# Designing a minibinder for an arylmalonate decarboxylase

This site on arylmalonate decarboxylase from Ferroplasmaceae poses a mixed chemical problem. A helix rich in leucine and isoleucine lies beside loops full of hydroxyls and backbone polar groups, with charged residues nearby. Covering greasy side chains is generally favorable, but covering polar groups costs them their hydrogen bonds to water.

The target sequence: MWLGTPYIKERTDEEKAYFAGKGFNVTGSCGLNKVYALDIADTELDEIRAMIDKNIDSVKNSEIIYISCTAMTTSKILDKLSIIYRKPVISENSAILWKISRITGNPVKIPGLQYI

The starting binder, 78 residues long: SKEEILRRIKELLRKIFRSELKELKKRKYVKDSEEFLKRSLKSVYEEFLEAGIPGISAEDLKEIFEDVKEEVMAEAEN

Predicted structure:
């Protein structure tokens, strides 16, 4: 997996370590160095693309792109990112929605997973 | 039962956002943690409404998120 965050490097590194400890092969990571809720919420598609493009080799080595933050409204952009980079792109919000679908027993359309 | 499903969803969300609050207080990676938590709750709620969860009405979802928000924001204030 490749890890993208809106956070400062220290937090991004903590999240990378968390996923590595869960057994994920984290091929790379990058953060946007934001510390205010409104800045994080206003994150645009082009900011996420720039972050990925700077790290494209480690992204290409991953099977999945994970965008970590509940405060970013990512549903509209995950499908776009998945098409651009030709791999699944999930967010923390997508993961919560998937867990909910298991509780209800009913399938839910998850943004960013349509490509696979 | 629907009531049991709603209770399990509410408990999952409570656990997630309490964990987020704990991390915000401990790691301090966001300077306005209370506002961040509010926006996280709003963002997840809005994405769930857009997705449409089969078997769960918009009213049920609103009640769940209002209850979770009230609990978690009260804990954020101490």
């Amino acid at each position: 997996m490749w890890l993208g965050t809106p956070y400062i490097k220290e937090r991004t590194d903590e999240e990378k370590a968390y996923f590595a400890g869960k057994g994920f092969n984290v091929t790379g990571s990058c953060g946007l160095n934001k510390v205010y809720a409104l800045d994080i919420a206003d994150t645009e598609l082009d900011e996420i693309r720039a972050m990925i493009d700077k790290n494209i080799d480690s992204v290409k080595n991953s099977e999945i792109i994970y965008i970590s933050c509940t405060a970013m409204t990512t549903s509209k952009i995950l499908d776009k990112l998945s098409i651009i980079y030709r791999k699944p792109v999930i967010s923390e919000n997508s993961a919560i929605l998937w867990k909910i679908s298991r509780i209800t027993g009913n399938p839910v359309k998850i943004p960013g997973l349509q490509y696979i | 039962s629907k009531e049991e499903i709603l209770r399990r969803i509410k408990e999952l969300l409570r656990k997630i956002f309490r964990s987020e609050l704990k991390e915000l207080k401990k790691r301090k990676y966001v300077k306005d943690s209370e506002e961040f938590l509010k926006r996280s709750l709003k963002s997840v709620y809005e994405e769930f409404l857009e997705a449409g969860i089969p078997g769960i009405s918009a009213e049920d979802l609103k009640e769940i998120f209002e209850d979770v928000k009230e609990e978690v924001m009260a804990e954020a204030e101490n």

All structures and outcomes here are computed rather than measured, with each effect drawn from a comparison of predicted interfaces. Each mutant is built on the best design so far, the parent, which stays in place until a mutant beats it. Mutations are always in the binder.

1. Relative to the parent, Y29->F, V30->R and K31->R make a poorer predicted binder. In the parent's loop between helices 1 and 2, Y29 rests on target Y7 and R11, and K31 pairs backbones with target V35. None of the new residues keeps a steady contact, perhaps because adjacent arginines displace the loop.

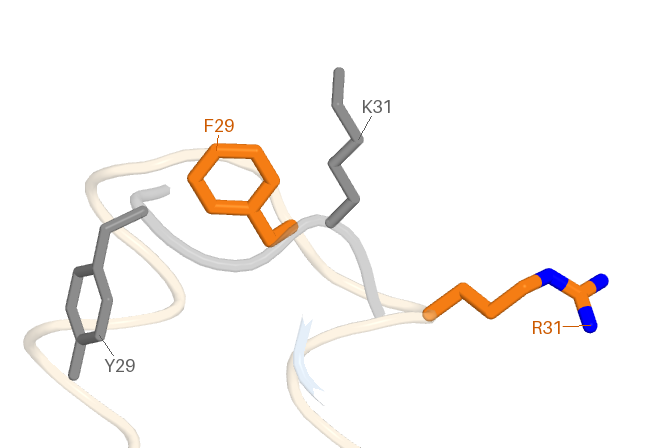
Y29->F and K31->R, with the old binder laid onto the new pose: old side chains are gray, new ones orange, and target residues blue, though none is close enough to draw here. Each close-up shows one of several predicted models, with close polar atoms joined by dashes; a bond that most other predictions lack is treated as absent in the text.

2. Should the binder carry V30->S, E35->D and R39->Q, its affinity is expected to fall. On helix 2, the shorter D35 hardly reaches target A37, while Q39 trades target A37 and L38 for A41 and A71. S30 finds no lasting partner, and binder E23 loses its salt bridge to target R11.

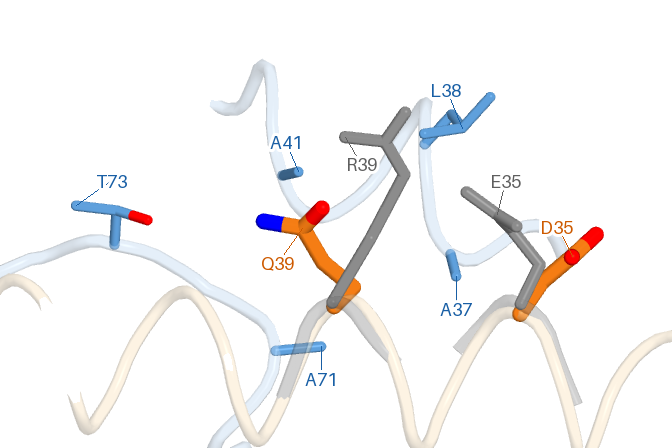
R39->Q and E35->D beside target A37, L38, A41 and A71.

3. In predicted binding, V30->F, D32->Q and V44->K leave the mutant inferior to the parent. F30 gains contact with target Y7, and Q32 keeps the hydrogen bond to the target's A37 backbone. K44 leaves target T70 for N93 and I96, where partly burying a charge may cost more than its new hydrogen bond repays.

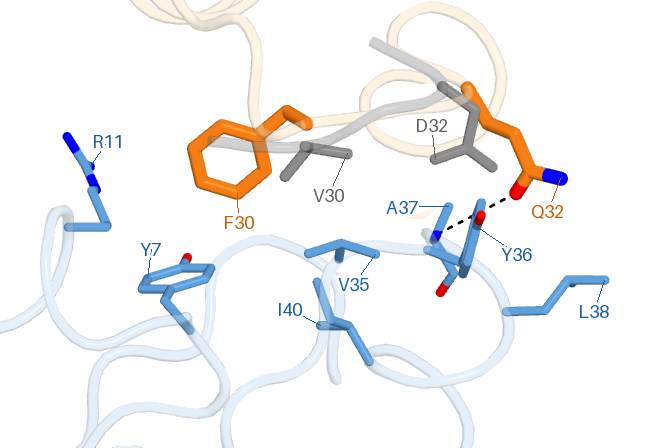
D32->Q and V30->F near target Y7, V35, Y36 and A37.

4. With L12->M, S40->E and I56->S, modelled affinity is diminished. M12 adds contact with target I100, but S56 lets go of target T104. E40 still hydrogen-bonds to target T70, yet brings a negative charge near target E92, which probably repels it.

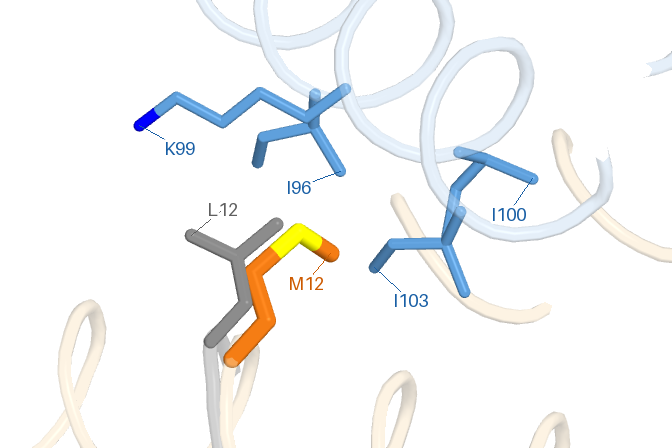
L12->M among target I96, K99, I100 and I103.

5. The I5->V, E47->V and F48->Y mutant is predicted to bind worse than the parent. V5 still touches target T104, and Y48 keeps its packing while adding a hydrogen bond to the target's L97 backbone. The likelier problem is V47, whose side chain cannot replace glutamate's hydrogen bonds to target T74, S75 and N93.

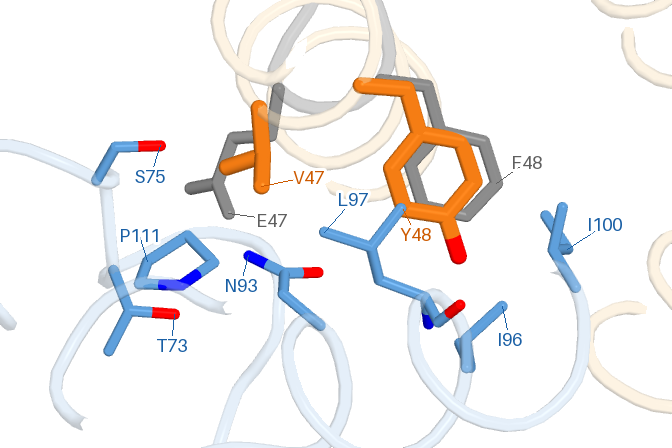
E47->V and F48->Y with target S75, N93, I96, L97 and I100.

6. Compared with the parent, I5->T, L12->F and E47->D make a better predicted binder. On helix 1, T5 stays against target T104 and F12 adds target I100. D47 preserves glutamate's hydrogen bonds and adds another to target S75, so a shorter acid may fit this polar pocket more neatly. None of the mutations is tested alone, and all three carry forward.

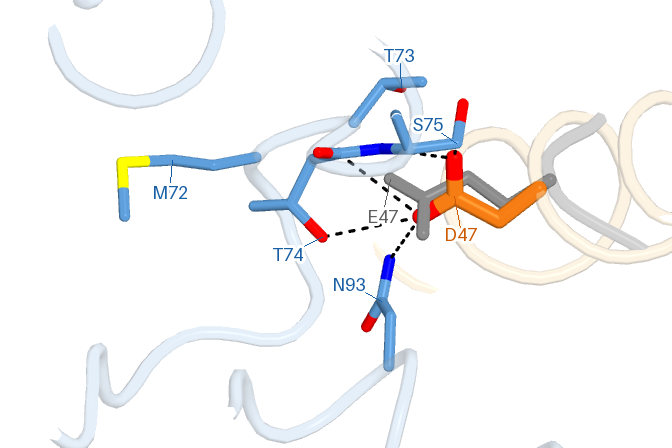
E47->D with target T73, T74, S75 and N93.

7. If the binder takes on Y29->F, R39->Q and I53->L, its computed affinity holds steady. F29 still lies against target Y7 and R11, suggesting the hydroxyl is dispensable. Q39 adds target A37 and A41, while L53 keeps target I100 but loses L97. The parent stays.

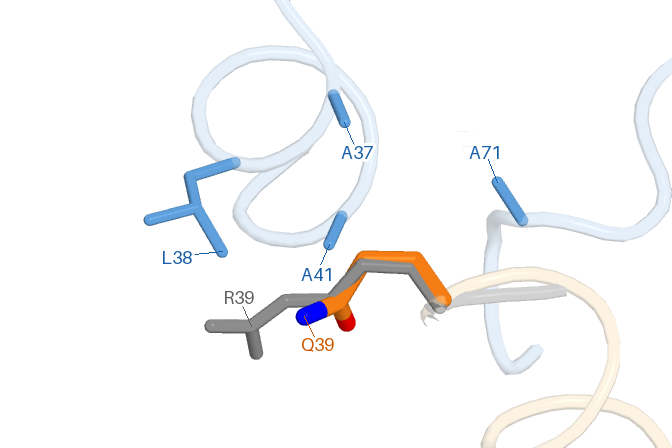
R39->Q beside target A37, L38, A41 and A71.

8. In modelled binding, E20->D, E23->P and K31->R make the mutant far inferior to the parent. D20 loses the hydrogen bond to target T70 and sits near the like-charged target E92. P23 gives up the salt bridge to target R11 and probably distorts helix 1. R31 keeps its backbone pairing and adds a hydrogen bond to target Y36, making it a less likely culprit.

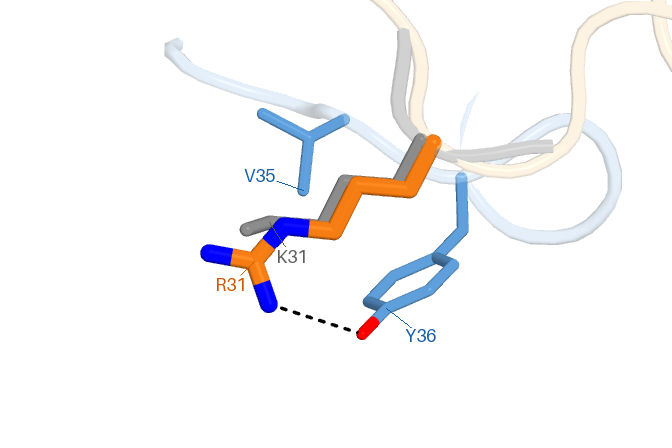
K31->R beside target V35 and Y36.

9. With L13->P, R39->Y and E46->R, predicted affinity drops. Y39 spreads across target A37, L38 and A41, but R46 loses glutamate's hydrogen bond to target T73. Position 13 only grazes the target before and after, so any harm from proline presumably comes through weakening helix 1.

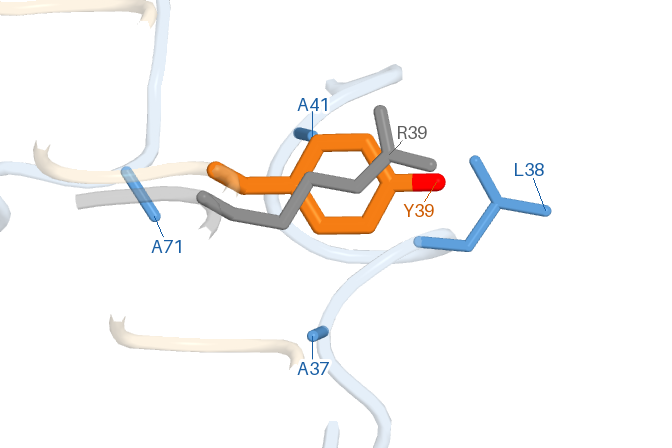
R39->Y beside target A37, L38, A41 and A71.

10. The F12->L, E23->D and R39->Q mutant is predicted to bind about as well as the parent, which is kept. L12 covers the same target residues, K99, I100 and I103, while D23 retains the salt bridge and Q39 touches target L38 and A41. An aromatic ring at position 12 therefore seems optional.

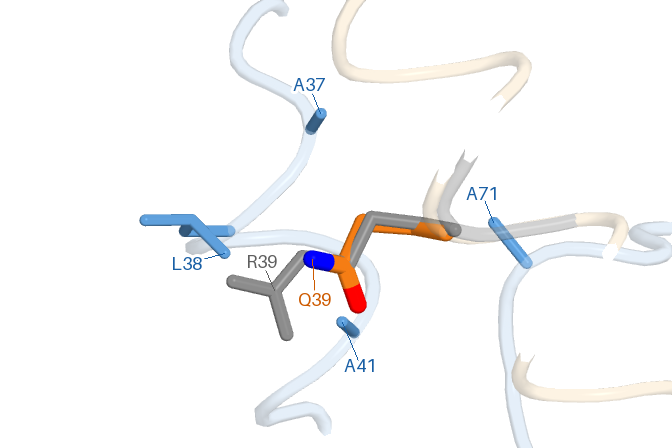
R39->Q near target A37, L38, A41 and A71.

11. Relative to the parent, S40->A, E46->D and F48->D make a far poorer predicted binder. The mutant cannot be placed reliably, so only the old contacts offer clues. Alanine removes the hydroxyl that bonded to target T70, and D46 shortens a partner of target T73. D48 puts a charge where phenylalanine met the target's greasy I96, L97 and I100, plausibly the largest cost.

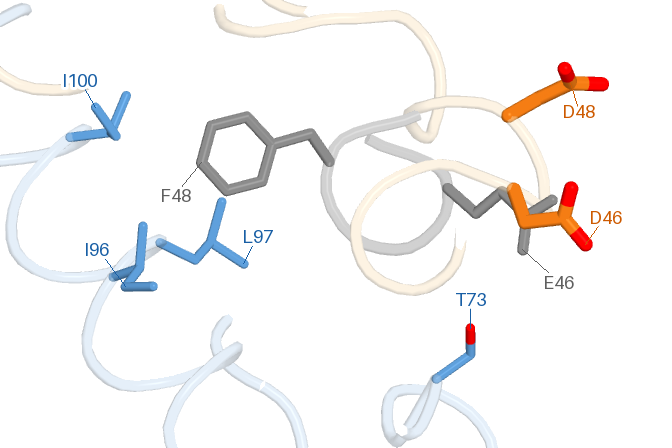
F48->D and E46->D, laid onto the parent's pose, with target T73, I96, L97 and I100.

12. Should the binder carry S40->N, V44->D and I53->T, its affinity is expected to fall sharply. Its modelled position is too uncertain to read new contacts from. In the parent, S40 bonds to target T70, V44 touches target T70 and I96, and I53 covers target L97 and I100. Making the latter two positions polar probably spoils that hydrophobic packing.

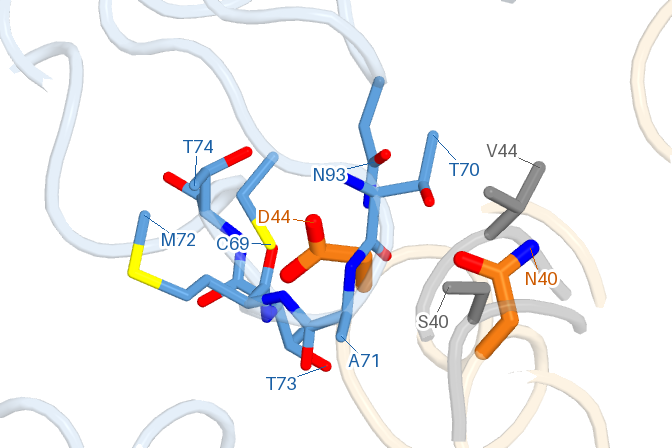
V44->D and S40->N, laid onto the parent's pose, with target T70, A71, T73 and N93.

13. For predicted binding, R8->E, E20->Q and D32->N put the mutant below the parent. Q20 keeps the hydrogen bond to target T70, but E8 largely withdraws from target I103. N32 loses both the packing against target Y36 and the bond to the target's A37 backbone, possibly because an amide is a weaker acceptor than a carboxylate.

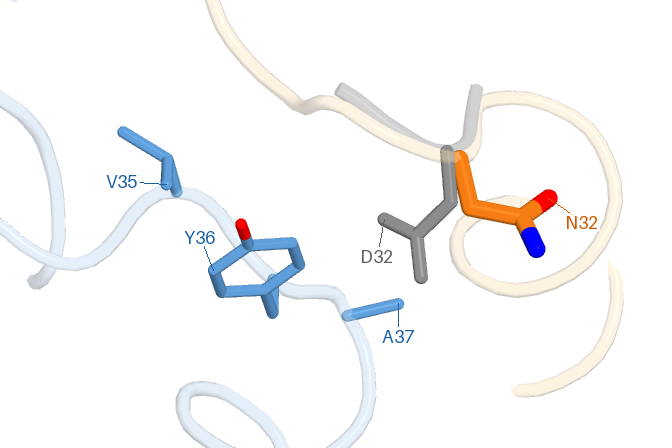
D32->N beside target V35, Y36 and A37.

14. With F36->L, S43->K and P54->A, computed affinity declines. The smaller L36 no longer reaches target Y7 or C69, while A54 still touches target N106. K43 exchanges serine's hydrogen bonds to target T70, M72, T73 and N93 for one to the target's A41 backbone, suggesting that lysine is too long for this niche.

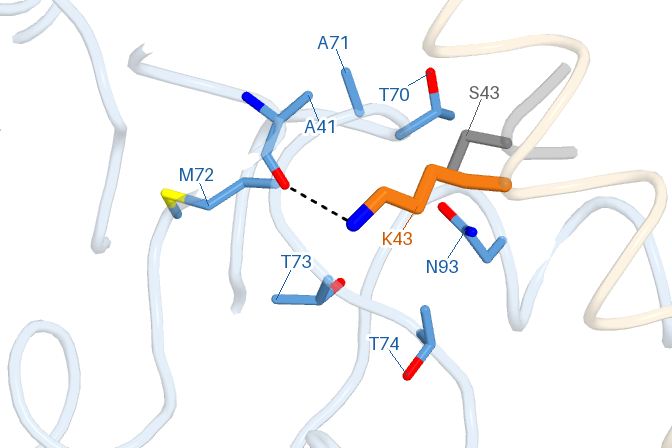
S43->K with target A41, T70, M72, T73 and N93.

15. The D32->E, F36->K and E50->R mutant is modelled as a worse binder than the parent. Of the target pocket formed by Y7, A37, I40, C69 and A71, K36 retains only A71. E32 loses its hold on target Y36 and A37. R50 hydrogen-bonds to target S75 but approaches the positive target K76, which may offset that gain.

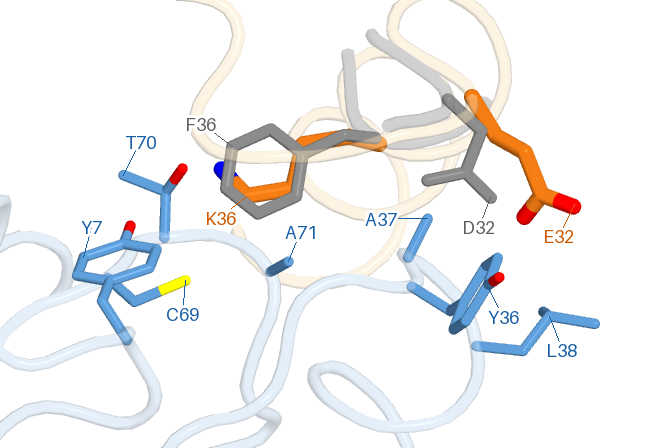
F36->K and D32->E with target Y7, Y36, A37, C69 and A71.

16. Against the parent, Y29->F, R39->Q and F48->V make a better predicted binder, and all three carry forward. F29 keeps its contacts and Q39 adds target A41. V48 touches only target I100, but binder I9, F12 and I53 gain target I103, I96 and T104, respectively. The smaller valine may let its neighbors settle closer. Mutant 7 shared the first two mutations and only tied, which points toward V48, although I53->L could have masked a benefit there.

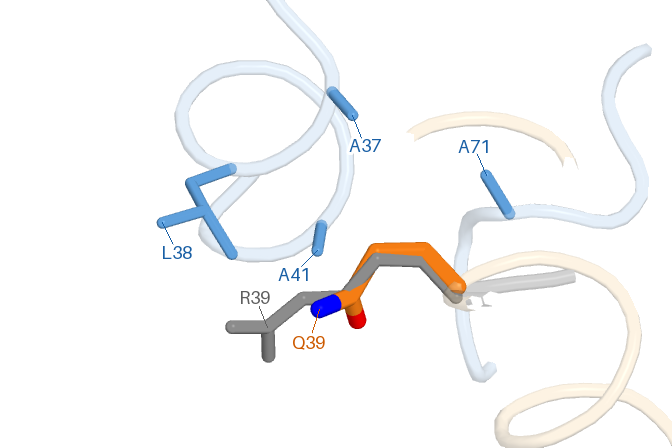
R39->Q with target A37, L38, A41 and A71.

17. If the binder takes on L13->A, V44->S and I56->T, its predicted affinity falls steeply. S44 hydrogen-bonds to target N93 but abandons target T70 and I96. A13 loses an already faint contact, and T56 merely brushes target T104. The new hydrogen bond apparently cannot make up for so much lost nonpolar surface.

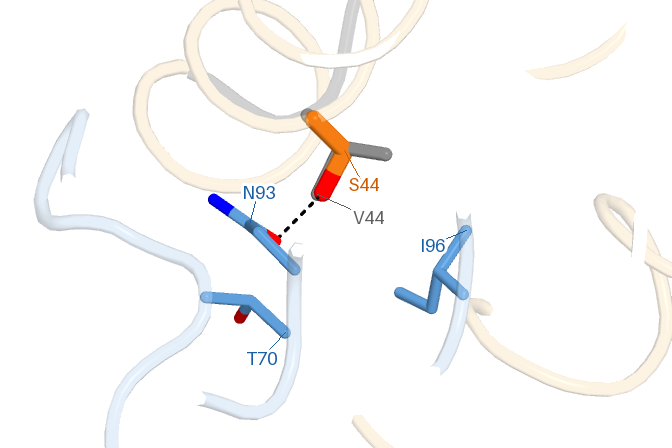
V44->S with target T70, N93 and I96.

18. In computed binding, I16->S, E20->A and F36->L leave the mutant inferior to the parent. S16 loses a marginal contact with target I96, and A20 cannot hydrogen-bond to target T70. L36 again misses target Y7 and C69, consistent with a pocket that prefers the larger ring.

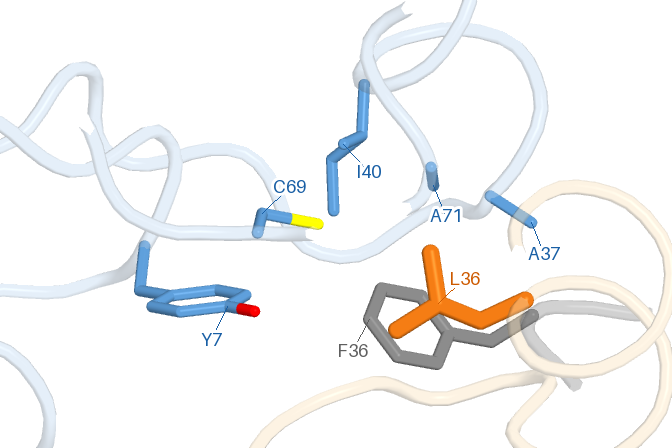
F36->L among target Y7, A37, I40, C69 and A71.

The best design is mutant 16, which carries I5->T, L12->F, Y29->F, R39->Q, E47->D and F48->V. It is predicted to bind far better than the starting design, and its interface is modelled with confidence.

Its sequence: SKEETLRRIKEFLRKIFRSELKELKKRKFVKDSEEFLKQSLKSVYEDVLEAGIPGISAEDLKEIFEDVKEEVMAEAEN

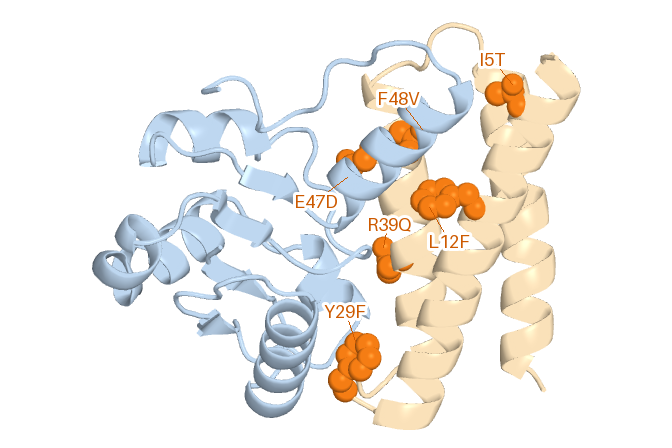
The final complex, with the target pale blue, the binder pale orange, and side chains that differ from the start as orange spheres.

So what does this target want? Because the mutations come in groups, each preference is an inference. Along the target helix bearing I96, L97, I100 and I103, the predictions favor hydrophobic cover from the binder: phenylalanine or leucine at 12, valine at 44 and 48, and isoleucine at 53, with I56 against target T104. They also favor binder F36 in the pocket between target Y7 and C69.

At the target's T70 to S75 loop and N93, the predictions favor precisely sized hydrogen-bonding partners: binder S40, S43 and D47, supported by E20 and E46. At the rim, they favor an acid at binder position 23, an aromatic ring at 29, the backbone pairing of binder K31, and aspartate at 32. They disfavor prolines in helix 1, charged or polar replacements at 36 and 44, aspartate at 48, a long side chain at 43, and added negative charge near target E92.